Scientist: The target is a DNA alkylation repair protein from Bacillota: MDKYNKMRILFEQYSNSEKAREMSKYMRNMFKFYGIPTPIRKSLYKDFLKEEKQSKQVDWNFLNQCFQDEHREFQYLVYDYLIKLNKFLSYEDISKIENYIRNKQWWDTIDFFDQELEPLG

The starting binder is a nanobody, numbered sequentially along its chain: QVQLQESGGGLVQAGGSLRLSCAASGNTSSIDLMGWYRQAPGKEREFVAAITRDGTTAYADSVKGRFTISRDNAKNTVYLQMNSLKPEDTAVYYCASQALRYWGQGTQVTVSS

The predicted pose of the binder on its target:
């Protein structure tokens, strides 16, 4: 089973429908959520990100799979992954990040969500 | 590696209470998220509650307000206080840690009407 599907199954196990509705309403119903609180979500992939950093390269196929998922928690994983492995990004990788940004599902919503929810968490 | 051992299960009347414990041993310094799952006969295993090292909790809707998860980081032990128990809470309760990589053997909880 590939890395994306392993992570999807893990997020599904921690889904909370009431919390997902609250998170979606807070974001004006622009996004679906599994409903996983941020400290729980980061803990779920902490070891995974450590292992990915030890490989010293970014797995863009994995990130693209995560980016295509409609649930917002995967967008946060893409962001946290890129932050964790930022030392292994090259100048040529900027176009890939810009492609995520031009797809408004990632930039418009991740930036606002992080700014609005960090004080609440 | 990490070993998880549950205890505290048993038979209790509806409306009663039980407290489950899960002790972690082995290489526990890397464990952040710990939690509880349960499986009733003929059903899929379902999430019950989880807690991080810093105390952030999550609960399934079916147990919210009745169950409380807590942990003692010094003892590497997580507790599930189960109040107002109902017959539908009858299941084998499993402790799990760190992205469901480690599981205990389970402890039976039976709630009689």
């Amino acid at each position: 089973m590939d890395k994306y599907n392993k992570m999807r199954i893990l997020f599904e196990q921690y889904s909370n429908s009431e919390k997902a509705r609250e998170m979606s309403k807070y974001m004006r119903n622009m996004f679906k959520f599994y409903g996983i609180p941020t400290p729980i979500r980061k803990s779920l992939y902490k070891d995974f990100l450590k292992e990915e950093k030890q490989s010293k390269q970014v797995d863009w196929n994995f990130l693209n799979q995560c980016f295509q998922d409609e649930h917002r928690e995967f967008q946060y994983l893409v962001y946290d992954y890129l932050i964790k492995l930022n030392k292994f990004l090259s100048y040529e990788d900027i176009s890939k990040i810009e492609n995520y940004i031009r797809n408004k599902q990632w930039w418009d919503t991740i930036d606002f969500f992080d700014q609005e929810l960090e004080p609440l968490g | 590696q990490v070993q998880l051992q549950e205890s505290g299960g048993g038979l209790v009347q509806a409306g009663g209470s039980l407290r489950l414990s899960c002790a972690a041993s082995g290489n526990t310094s890397s464990i952040d998220l710990m939690g509880w799952y349960r499986q009733a006969p003929g059903k899929e295993r379902e999430f019950v509650a989880a807690i991080t090292r810093d105390g952030t909790t999550a609960y399934a809707d079916s147990v919210k307000g009745r169950f409380t998860i807590s942990r003692d980081n010094a003892k590497n032990t997580v507790y599930l206080q189960m109040n107002s128990l109902k017959p539908e809470d009858t299941a084998v309760y499993y402790c799990a840690s760190q992205a469901l990589r480690y599981w205990g053997q389970g402890t039976q909880v039976t709630v009689s009407s």

What is the site like?

Colleague: It spans target residues 13 to 19 and much of 35 to 47, a mix of helix and loop. All structures and outcomes here are computed, not measured. The starting binder has no reliable pose.

Scientist: Is L33N, in CDR1, expected to enhance or reduce affinity?

Colleague: It is expected to reduce it. Asparagine replaces a hydrophobic side chain with a polar amide, but neither version docks convincingly, so contacts can't explain the loss.

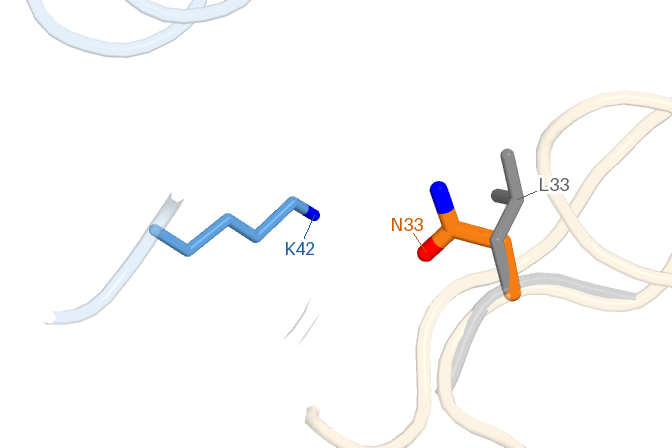
L33N near target K42, with the old binder overlaid on the new pose; old side chains are gray, new ones orange and target residues blue. In every panel, a dashed line is a polar contact in that particular model; the text goes by what most predictions agree on, which may be fewer bonds.

Scientist: Does L33W+R101M reduce affinity?

Colleague: Yes, in the prediction. CDR1 gains a large aromatic ring and CDR3 loses a positive charge, without the binder finding a definite position.

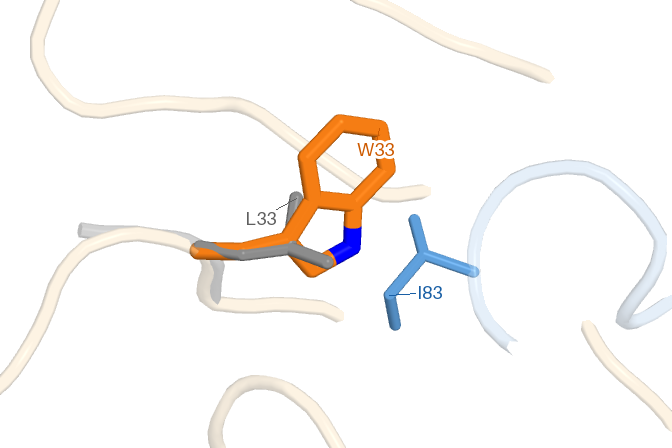
L33W near target I83, with the old binder overlaid on the new pose.

Scientist: Does Q98Y+A99Y make it bind better?

Colleague: No, it is predicted to bind worse. Two tyrosines add aromatic surface to CDR3, yet the docking stays uncertain.

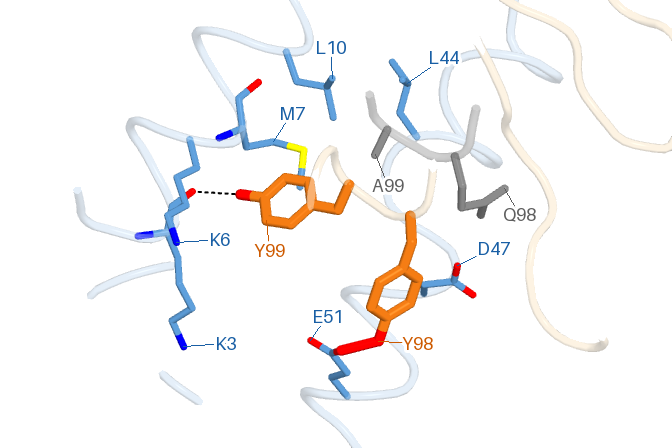
Q98Y+A99Y with target residues including L10, L44 and D47.

Scientist: Does L33P+R101K leave affinity intact?

Colleague: No, computed affinity drops. Proline restricts the CDR1 backbone, while lysine keeps the CDR3 charge. Neither has contacts we can trust.

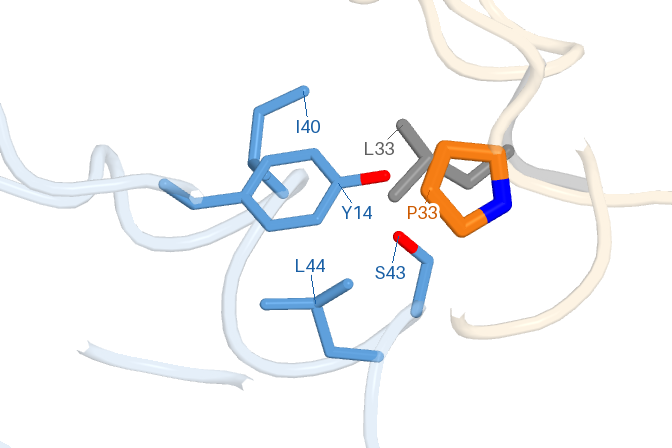
L33P with target Y14, I40, S43 and L44.

Scientist: Will the target be bound less tightly after L33V+T56N?

Colleague: Yes, less tightly in the model. CDR1 gets a shorter hydrophobic side chain and CDR2 trades a hydroxyl for an amide, with the pose still unresolved.

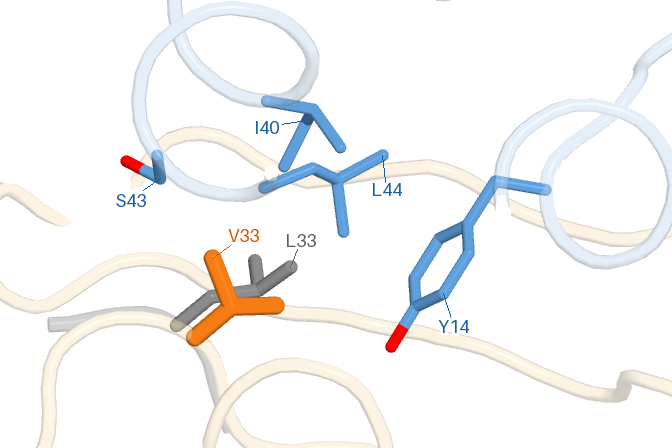
L33V with target Y14, I40, S43 and L44.

Scientist: Does L33Y give the target a stronger partner?

Colleague: No, a weaker one is predicted. Tyrosine can both pack and hydrogen-bond, but no dependable interface emerges.

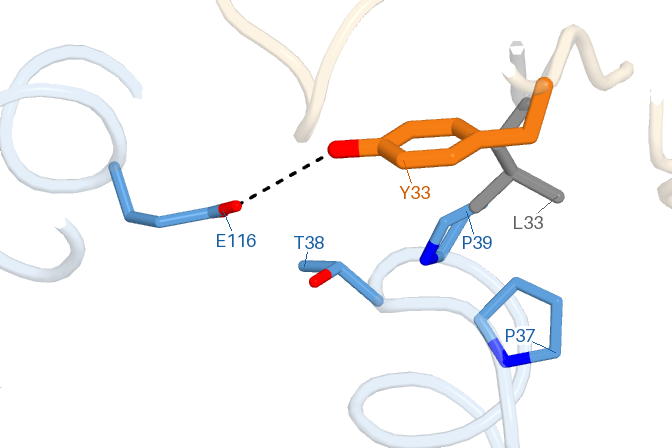
L33Y near target P37, T38, P39 and E116, with the old binder overlaid on the new pose.

Scientist: Which way should L33E+A99G move affinity?

Colleague: It is expected to lower it. CDR1 gains a negative charge and CDR3 gains flexibility, but the placement is too doubtful to blame either.

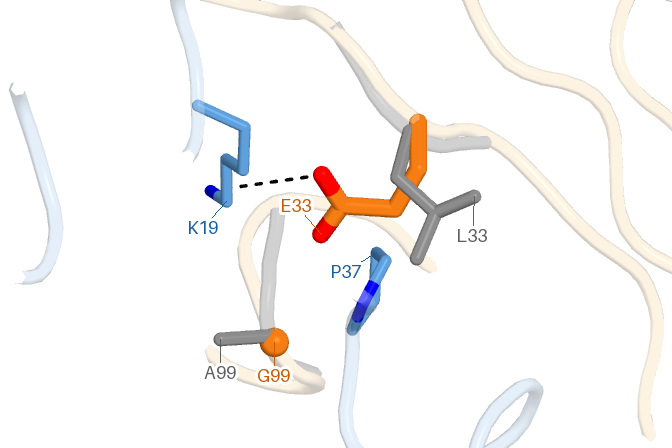
L33E+A99G near target K19 and P37, with the old binder overlaid on the new pose.

Scientist: Does L33S cost affinity?

Colleague: Yes, according to the prediction. A small hydroxyl side chain anchors the binder no more clearly than leucine does.

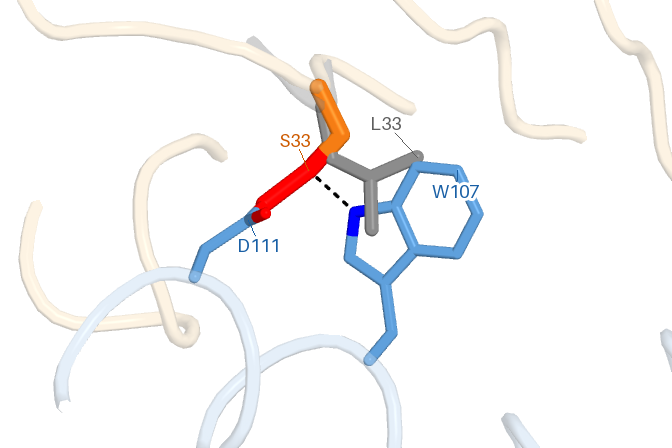
L33S near target W107 and D111, with the old binder overlaid on the new pose.

Scientist: Does D32G+L33F improve binding?

Colleague: No, modelled binding is worse. Removing an acid and adding an aromatic ring in CDR1 leaves the pose unsettled. The starting binder remains the parent sequence, the best so far.

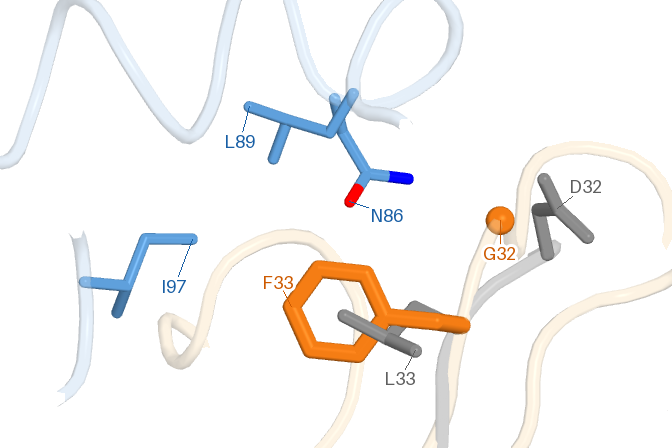
D32G+L33F near target N86, L89 and I97, with the old binder overlaid on the new pose.

Scientist: Is affinity preserved with Y59D+A99T?

Colleague: Predicted affinity actually increases, and the binder now has a credible pose. In CDR3, T99 packs against target L10 and L44, plausibly helped by threonine's extra bulk. In CDR2, D59 just grazes target N16. The mutations arrive together, so neither gets sole credit, and both enter the parent sequence.

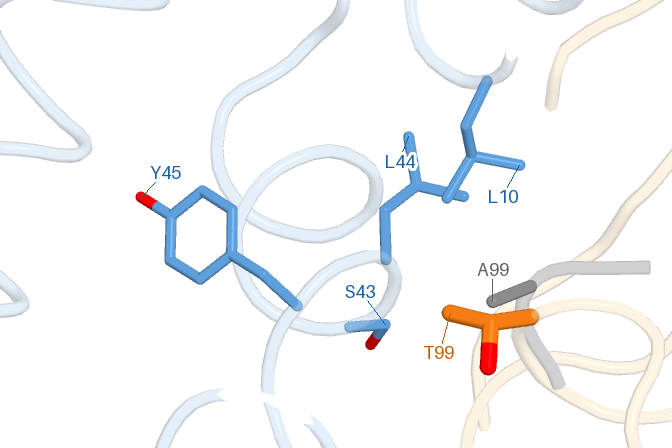
A99T with target L10, S43, L44 and Y45.

Scientist: Does T57Y loosen the hold on the target?

Colleague: Yes, the model has it looser. In CDR2, T57 only brushes target P37 and I40, and with tyrosine the pose becomes uncertain again. Such light contacts don't explain why. We keep T57.

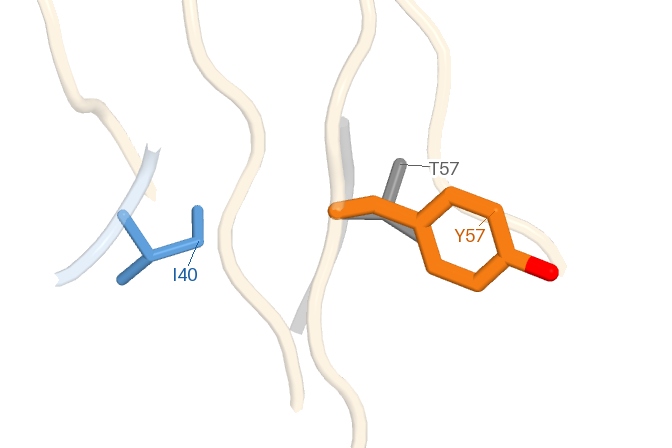
T57Y with target I40.

Scientist: Does L33N make a stronger partner of this parent sequence?

Colleague: No, a far weaker one is predicted. L33 now rests against target Y14, S43 and L44, and with asparagine there is no reliable pose. This version of the interface may depend on leucine's packing, so L33 stays.

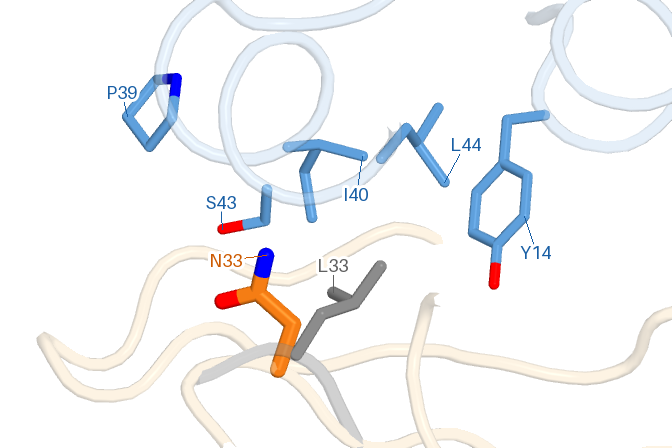
L33N overlaid on the earlier design's pose, with target Y14, P39, I40, S43 and L44.

Scientist: Is A58L expected to enhance or reduce affinity?

Colleague: It is expected to enhance it. In CDR2, alanine reaches only target I40, whereas leucine also reaches Y14, N16, K19 and P37. The longer side chain seems to bridge the site's two segments. Elsewhere, binder L33 picks up target I40, and framework D61 settles against target S17, hydrogen-bonding to its backbone. L58 joins the parent sequence.

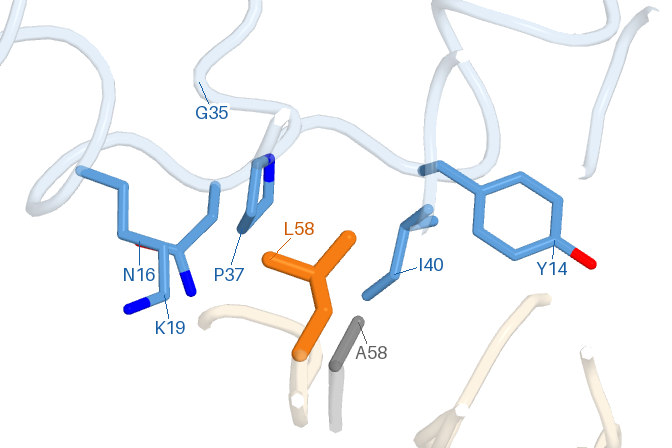
A58L with target Y14, N16, K19, G35, P37 and I40.

Scientist: Does L58V reduce affinity?

Colleague: Yes, computed affinity falls. Valine keeps target N16, P37 and I40 but loses Y14 and K19. Taken with alanine, that suggests reach matters as well as hydrophobicity. We keep leucine.

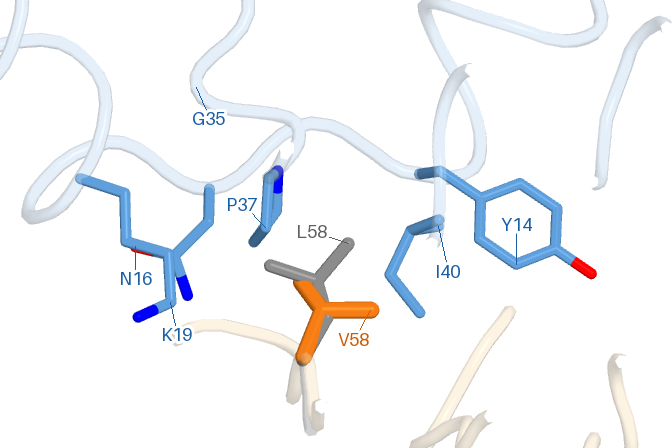
L58V with target Y14, N16, K19, G35, P37 and I40.

Scientist: Does L33N make the present parent sequence bind better?

Colleague: Yes, predicted binding goes up. Leucine's packing against target I40, S43 and L44 gives way to hydrogen bonds with S43 and the P39 backbone. Binder Q98 also gains a hydrogen bond to the target's I40 backbone and contact with L44. In exchange, binder D32 loses its hydrogen bond to target S43, T56 leaves target I40, and framework K64 loses its salt bridge to target E18.

Since step 12, the parent sequence has changed only by A58L. Perhaps L58 secures the pose enough for the amide to find its partners. N33 is carried forward.

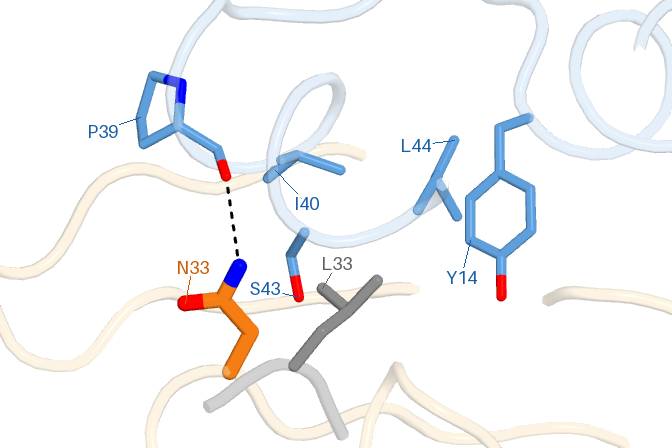
L33N with target Y14, P39, I40, S43 and L44.

Scientist: Does N33Q+L100F leave affinity intact?

Colleague: No, predicted affinity drops sharply. The longer glutamine hydrogen-bonds to target Y14 and leans on S43, giving up both of asparagine's bonds. In CDR3, F100 packs against target L10 and Y14, where leucine has no lasting contact. The binder regains the T56 contact and K64 salt bridge, but Q98 lets go of target I40 and L44. The new packing may not repay the lost hydrogen bonds, though this step can't separate the two mutations. Neither is kept.

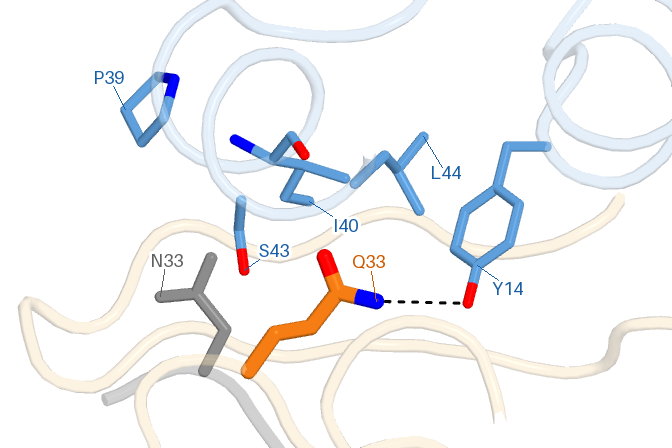
N33Q with target Y14, P39, I40, S43 and L44.

Scientist: Will the target be bound less tightly after T57Y+L100P?

Colleague: No, more tightly in the model. T57 only skims target K19, P37 and I40, while Y57 hydrogen-bonds to K19 through its own backbone. P100, like leucine, makes no persistent contact, though it may stiffen CDR3. Binder D32 recovers its bond to target S43, and K64 packs and forms a salt bridge with target E18. Binder Q98 loses target L44, and R101 loses a salt bridge to target D47.

T57Y alone fares worse in an earlier parent sequence, so the gain could reflect P100, the changed surroundings or both. The pair is kept.

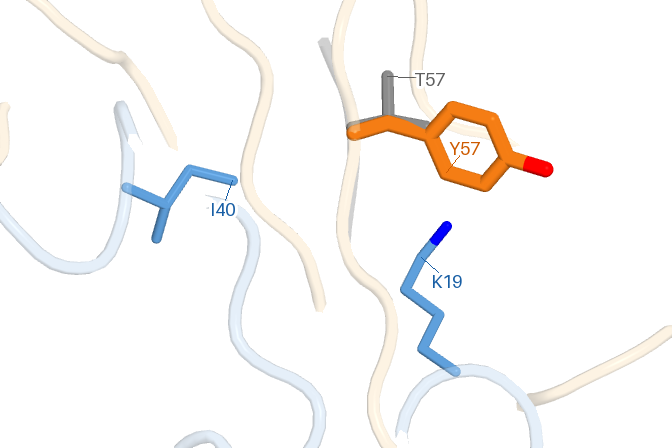
T57Y with target K19 and I40.

Scientist: Which design is best overall?

Colleague: The one carrying L33N+T57Y+A58L+Y59D+A99T+L100P, which has a confident modelled interface and is predicted to bind far better than the start: QVQLQESGGGLVQAGGSLRLSCAASGNTSSIDNMGWYRQAPGKEREFVAAITRDGTYLDADSVKGRFTISRDNAKNTVYLQMNSLKPEDTAVYYCASQTPRYWGQGTQVTVSS

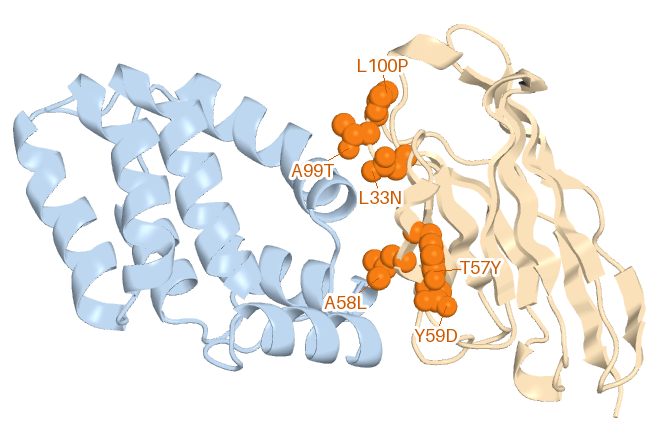
The whole final complex, with the target pale blue, the binder pale orange and side chains that differ from the start as orange spheres.

Scientist: So what does this target want from a binder?

Colleague: The predictions favor a hydrophobic anchor surrounded by hydrogen bonds. Binder position 58 suits leucine, which spans target Y14, N16, K19, P37 and I40. Nearby, binder T52 and T56 help cover the target's P37, P39 and I40. Framework aromatics Y37 and F47 pack against target Y14, and binder Y37 and R101 hydrogen-bond to it.

Along one edge, the binder's Y57 backbone meets target K19, its aspartates D59 and D61 bond to target N16 and S17, and its K64 pairs with target E18. Along the other, polar side chains are favored: binder D32 and T99 bond to target S43, while N33 and Q98 bond to the backbone of target P39 and I40, respectively.

The predictions argue against shortening position 58 and against combining Q33 with F100. They also caution against adding N33 or Y57 regardless of context, since both appear in improved designs only once L58 is in place.